Engineer: What is the target, and where is the site?

Analyst: It is a T9SS type A sorting domain-containing protein from a Bacteroidota bacterium. The site spans strands and loops, mixing lysines with hydrophobic side chains. Every structure and binding effect here is computed, not measured.

Engineer: The target sequence is: MVKIYPNPTHQNLTIEGDNLKTIRITDLLGREVFRKELQPKMSRQQIELPVLHSGVYLYTIHTINDTKSGKLLIE

The starting nanobody, numbered sequentially along its chain, is: DVQLVESGGGLVQPGGSLRLSCAASGDTIRDYLLGWYRQAPGKQRELVATITPKGSTLYADSVKGRFTISRDNAKNTVYLQMNSLRPEDTAVYYCNADDLEDPYGEGDYWGQGTLVTVSS

This is the structural model for those sequences.
Amino acid sequence: MVKIYPNPTHQNLTIEGDNLKTIRITDLLGREVFRKELQPKMSRQQIELPVLHSGVYLYTIHTINDTKSGKLLIE
Amino acid sequence: DVQLVESGGGLVQPGGSLRLSCAASGDTIRDYLLGWYRQAPGKQRELVATITPKGSTLYADSVKGRFTISRDNAKNTVYLQMNSLRPEDTAVYYCNADDLEDPYGEGDYWGQGTLVTVSS
Repeated sequence: MVKIYPNPTHQNLTIEGDNLKTIRITDLLGREVFRKELQPKMSRQQIELPVLHSGVYLYTIHTINDTKSGKLLIE
Repeated sequence: DVQLVESGGGLVQPGGSLRLSCAASGDTIRDYLLGWYRQAPGKQRELVATITPKGSTLYADSVKGRFTISRDNAKNTVYLQMNSLRPEDTAVYYCNADDLEDPYGEGDYWGQGTLVTVSS
């Protein structure tokens, strides 16, 4: 099961889960603003986002077997 | 679970105004990201406006200056005031409430929608 926090965030995210592969973040038009390969052996990973305009974005996290998506609020 | 019920849609002439309401039940929405989305026939659902728990607002460019989102936490309700309506605003409008602090991302709720038609 994948956790992502904090939400809202400014630039820092923590992702927890097994077999994490990638995170992708898009704006509401579907344009990619961030992508990162994750380390599948690490069940808890911290990432720093680029400076993004405040607003609502969409994240997608891929694991080996699953995909998890949701809204991310940048403030 | 949160249930959202939209109201206030209808037929209005160009240049007119409508106020949409979205009443929430099942939980207080004080700490939720709230929003209005719309979907016209044959088009994808698009963001209209959001309001954060802290009260910050964001609007689609197409509605800036004409639409206002607001929340009344005591009534557990979010509103969309739509002024200077145009035919291109015709759509089904959906209310959304998202508990962003749910780290599993499972706190995203939608209403059934209310139709707004802007036509002569």

The first edit is D108E, in CDR3, where Asp108 forms a salt bridge with target Lys71. Would it help or hurt?

Analyst: Help, by prediction, so it enters the working design. Glu108 keeps the bridge, and its extra length may reach the lysine more comfortably.

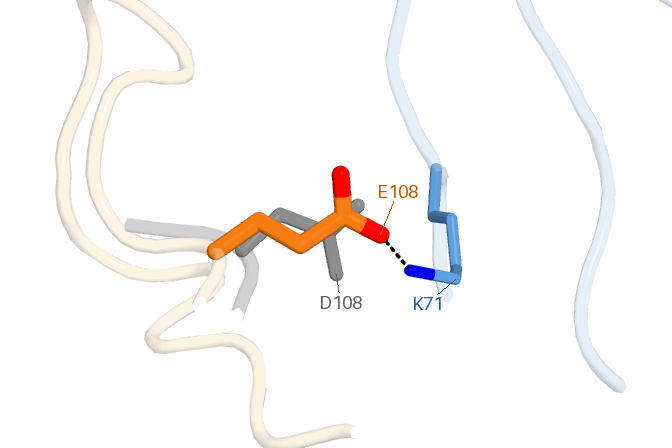
D108E beside target Lys71, with the old side chain gray, the new one orange and target residues blue. These views use one predicted model apiece and draw its polar contacts as dashes; some don't hold up in repeat predictions, and the text doesn't count them.

Engineer: Is E106R/E108D an upgrade? Glu106 grazes target Lys68, and Glu108 bridges to Lys71.

Analyst: No, a large predicted downgrade. Asp108 still bridges, but Arg106 finds no steady partner and the pose shifts, loosening contacts with target Ile4, Tyr5 and Asn7. Added positive charge near lysines may compound the cost of undoing D108E.

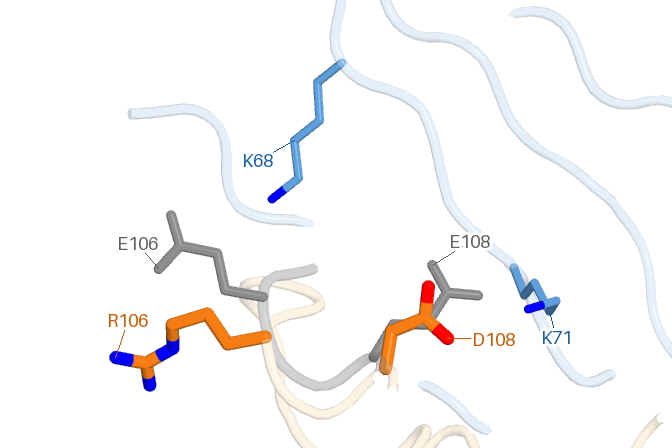
E106R/E108D with target Lys68 and Lys71.

Engineer: In CDR3, Leu100 rests against target Asn7, Lys71 and Leu73. Tyr104 lies on target Met1 and Lys3, hydrogen-bonding to Lys3 and, through backbone, Lys68. Does L100I/Y104D impair binding?

Analyst: Yes, predicted binding is impaired. Ile100 gains target Pro8 and a bond to Asn7 but leaves Lys71; Asp104 bridges to Lys3 but loses Lys68. The binder's Pro103 backbone bond to Ile4 and Lys54 bridge to Glu75 also go, perhaps outweighing the gains.

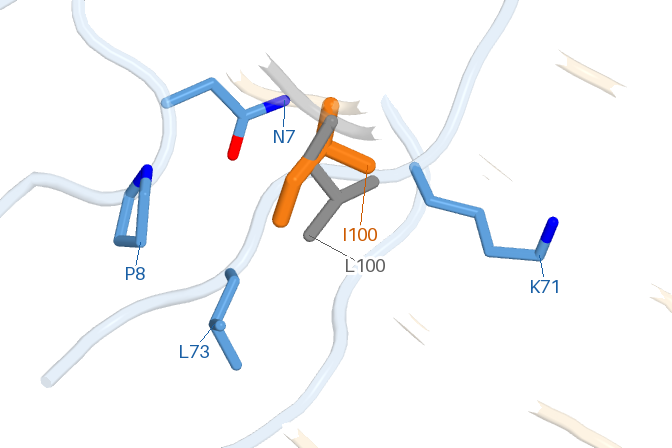
L100I with target Asn7, Pro8, Lys71 and Leu73.

Engineer: From those same contacts, does L100R/Y104F retain less affinity?

Analyst: Yes, far less is predicted, and no reliable pose emerges. Arginine near target Lys71 could be repelled, and phenylalanine lacks tyrosine's hydroxyl, but their effects cannot be separated.

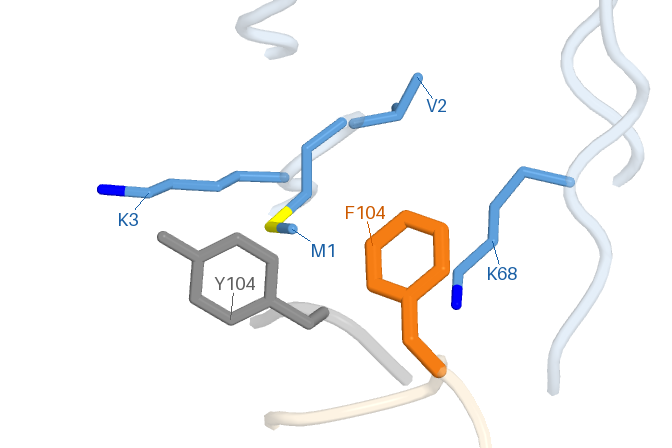
Y104F laid onto the earlier pose, with target Met1, Lys3 and Lys68.

Engineer: Glu101 brushes target Asn7, and Gly105 brushes Tyr59 and Lys68. Pro103 sits against target Lys3 and Tyr5, pairing backbones with Ile4. Does E101H/P103R/G105S strengthen or weaken the complex?

Analyst: It weakens the modelled complex greatly. His101 stays peripheral and Ser105 bonds to Tyr59, but Arg103 loses the backbone pairing. Proline may hold the loop in shape for it.

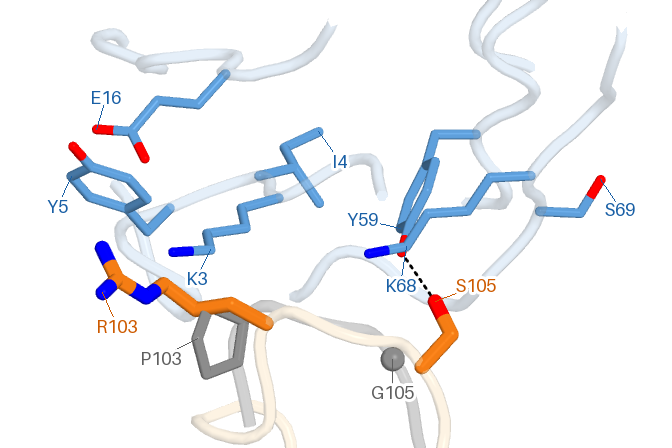
P103R and G105S with target Lys3, Ile4, Tyr5 and Tyr59.

Engineer: Arg30, in CDR1, has no steady target contact. Verdict on R30K?

Analyst: Predicted neutral, so it is not kept. Lys30 also makes no lasting contact, which probably explains this, although the binder's Asp98 gains packing against Lys71.

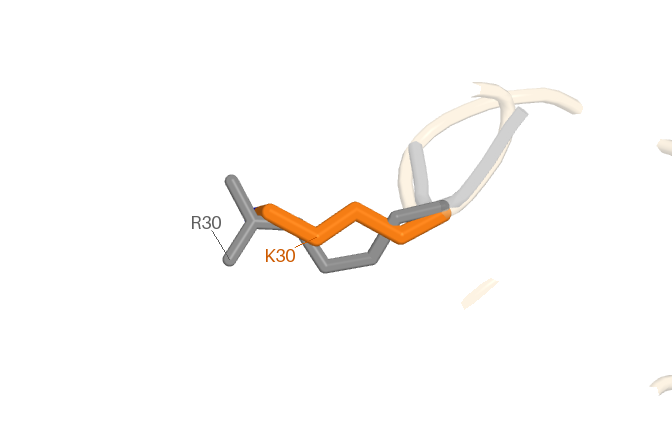
R30K, with no target residue close enough to draw.

Engineer: Asp98, in CDR3, forms a salt bridge with target Lys71. Would D98L help or hurt?

Analyst: Hurt badly, the prediction says, leaving the pose uncertain. Leucine cannot pair with the lysine's charge, so this single edit suggests the bridge is an anchor.

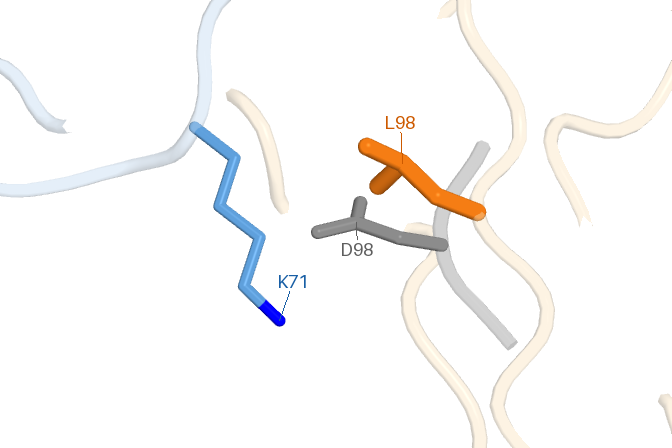
D98L beside target Lys71.

Engineer: Is E101R/G105S an upgrade? Both old residues only skim the target, at Asn7 and at Tyr59 and Lys68.

Analyst: Yes, a predicted upgrade, and both join the working design. Arg101 still only brushes Asn7, while Ser105 hydrogen-bonds to Tyr59. That bond may contribute, but neither edit is isolated.

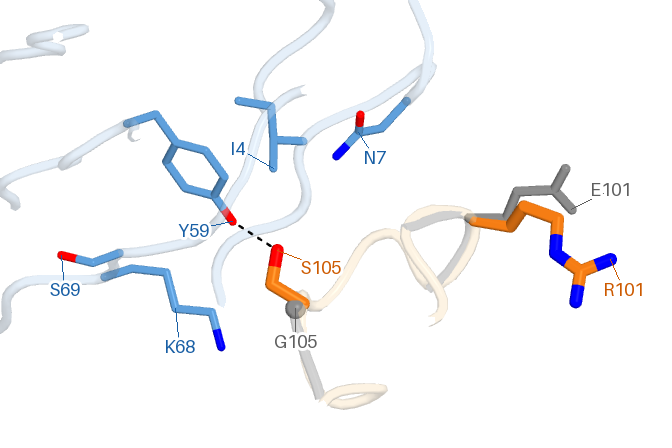
E101R/G105S with target Asn7, Tyr59 and Lys68.

Engineer: Does P103W/S105W impair binding? Pro103 holds target Lys3, Ile4 and Tyr5, and Ser105 bonds to Tyr59.

Analyst: Yes, severely in the model. Trp103 keeps the packing but loses the Ile4 bond, Trp105 finds no stable contact, and the binder's Tyr104 releases Lys68. Two bulky rings probably distort the loop.

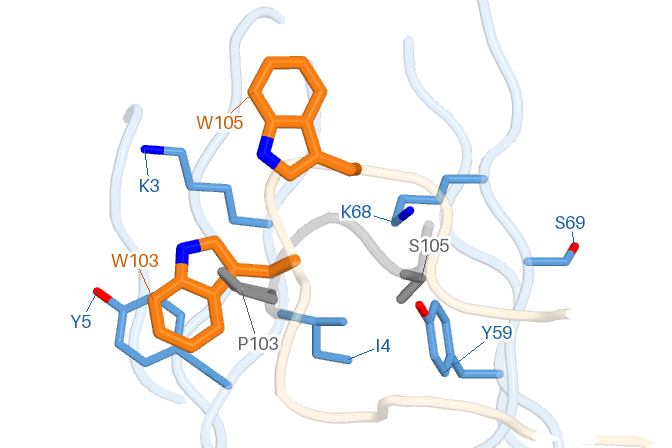
P103W/S105W with target Lys3, Ile4, Tyr5 and Tyr59.

Engineer: Lys54, in CDR2, bridges to target Glu75, and Glu108 to Lys71. Does K54Y/E108Q retain less affinity?

Analyst: Yes, much less is expected, with no dependable pose. Both replacements are uncharged, so losing two salt bridges together is a likely cause.

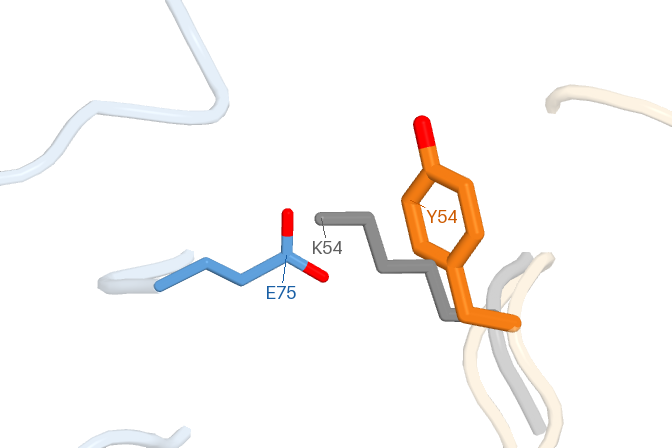
K54Y laid onto the earlier pose, beside target Glu75.

Engineer: Arg30 lacks a steady partner, Leu58 in CDR2 meets target Leu28, and Ser105 bonds to Tyr59. Does R30S/L58M/S105G strengthen or weaken the complex?

Analyst: It strengthens the predicted complex, and all three carry forward. Ser30 stays clear, Met58 still meets Leu28, and Gly105 gives up the Tyr59 bond, which thus seems dispensable. Flexible methionine might fit better, but the contacts don't explain the gain.

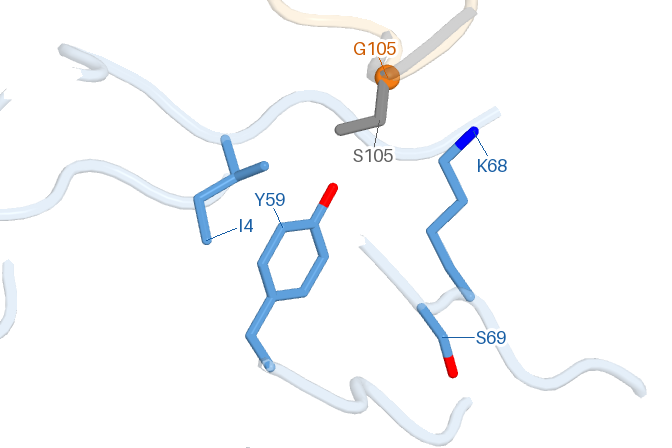
S105G with target Tyr59 and Lys68.

Engineer: Lys54 pairs with target Glu75, Arg101 skims Asn7, and Tyr104 holds Met1, Lys3 and Lys68. Verdict on K54N/R101L/Y104D?

Analyst: Strongly detrimental by prediction, and the pose is unresolved. Removing a bridging charge and an aromatic ring together may cost too much.

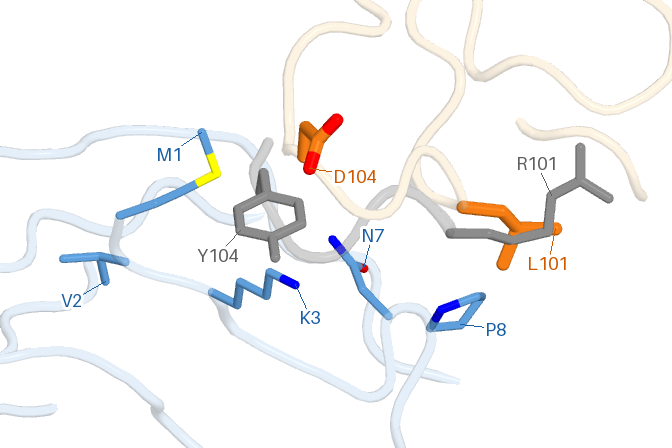
R101L and Y104D with target Met1, Lys3 and Asn7.

Engineer: Asn96, in CDR3, hydrogen-bonds to target Lys71. Would N96L help or hurt?

Analyst: It is predicted to hurt. Leu96 hardly reaches the lysine and cannot accept its hydrogen bond, suggesting a polar partner belongs here.

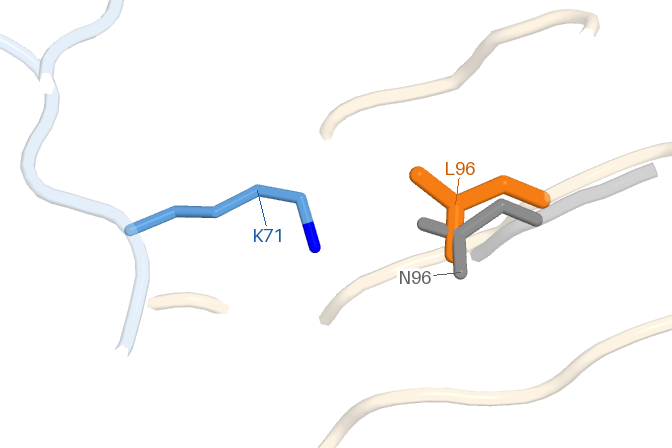
N96L beside target Lys71.

Engineer: Leu33, in CDR1, presses on target Val56 and Lys71, while Pro103 and Tyr104 cover Met1, Lys3, Ile4 and Tyr5. Is L33T/P103V/Y104F an upgrade?

Analyst: No, a steep computed downgrade. Val103 keeps proline's contacts, including the backbone bond. But Thr33 only grazes Val56 and Leu73, Phe104 loses the Lys3 hydrogen bond, and the binder's Leu100 leaves Leu73 while gaining a bond to Asn7. Thinner hydrophobic packing may be responsible.

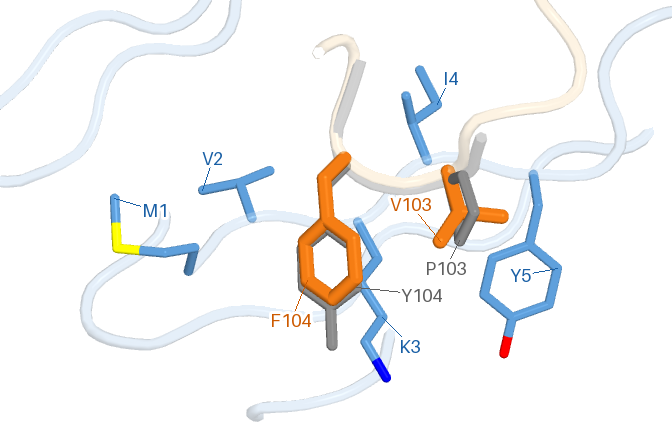
P103V and Y104F with target Met1, Lys3, Ile4 and Tyr5.

Engineer: Does L33F/L100I impair binding? Both leucines flank target Lys71, one also touching Val56, the other Asn7 and Leu73.

Analyst: Yes, predicted binding falls sharply, without a trustworthy pose. Both replacements are hydrophobic, so shape probably matters too.

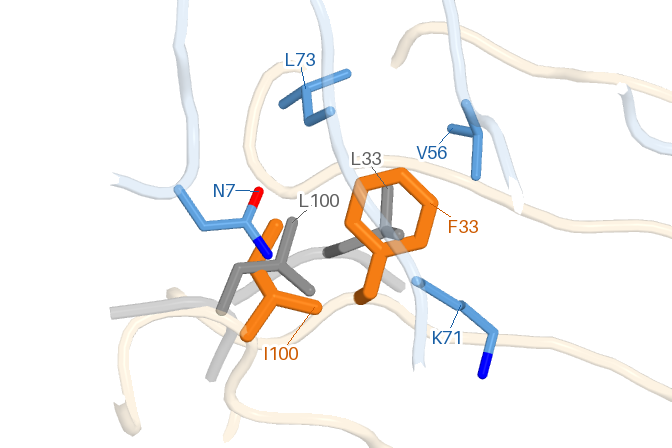
L33F/L100I with target Asn7, Val56, Lys71 and Leu73.

Engineer: Leu100 still meets target Asn7, Lys71 and Leu73, and Tyr104 meets Met1, Lys3 and Lys68. Does L100Y/Y104Q retain less affinity?

Analyst: Yes, far less in the model. Tyr100 leaves Lys71, and Gln104 has no steady contact. The binder's Asn96 also loses Lys71, and its Pro103 loses Ile4 and Tyr5, suggesting the loop seats poorly.

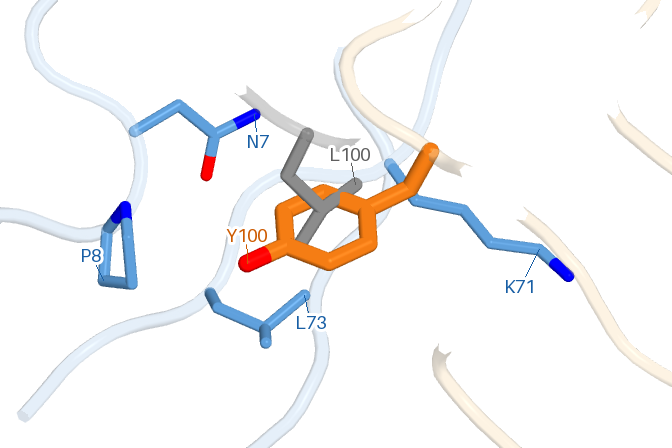
L100Y with target Asn7, Pro8, Lys71 and Leu73.

Engineer: Thr50, in CDR2, grazes target Val56, Asp98 bridges to Lys71, and Tyr104 has those same partners. Does T50W/D98S/Y104K strengthen or weaken the complex?

Analyst: It weakens the predicted complex greatly. Trp50 spreads over target Leu28, Val56 and Lys71, but Ser98 offers a hydrogen bond in place of the bridge, and Lys104 loses Met1 and the Lys3 bond. Extra packing apparently cannot compensate.

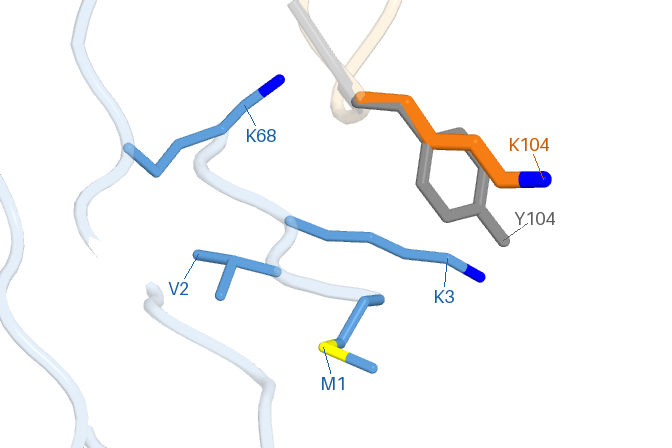
Y104K with target Met1, Lys3 and Lys68.

Engineer: Which design is best overall?

Analyst: The working design with R30S/L58M/E101R/D108E. It has a confident modelled interface and is predicted to bind far better than the start.

Its sequence is: DVQLVESGGGLVQPGGSLRLSCAASGDTISDYLLGWYRQAPGKQRELVATITPKGSTMYADSVKGRFTISRDNAKNTVYLQMNSLRPEDTAVYYCNADDLRDPYGEGEYWGQGTLVTVSS

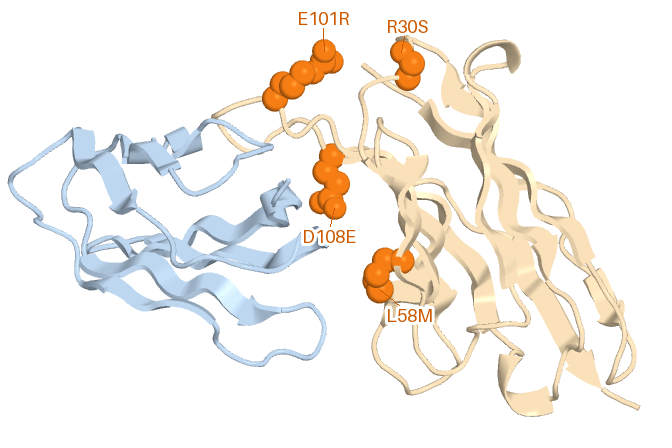
The final complex, with the target pale blue, the binder pale orange and side chains differing from the start as orange spheres.

Engineer: What does this target want from a binder?

Analyst: The predictions favor surrounding target Lys71 with the binder's Asn96, Asp98 and Glu108: a polar amide and two acids, with glutamate preferred at 108. Single edits support those choices.

Evidence elsewhere comes from contacts and combined edits. It favors binder leucines at 33 and 100 against target Val56 and Leu73, hydrophobic side chains at 47 and 58 against Leu28, and lysine at 54 opposite Glu75. The binder's Pro103 and Tyr104 supply backbone pairing and an aromatic ring along the target's N-terminal stretch. Binder positions 30 and 101 appear more tolerant, and 105 accepts glycine or serine.

The predictions argue against hydrophobic replacements for Lys71's polar partners, bulky residues at 103 and 105, and trading established contacts for new ones.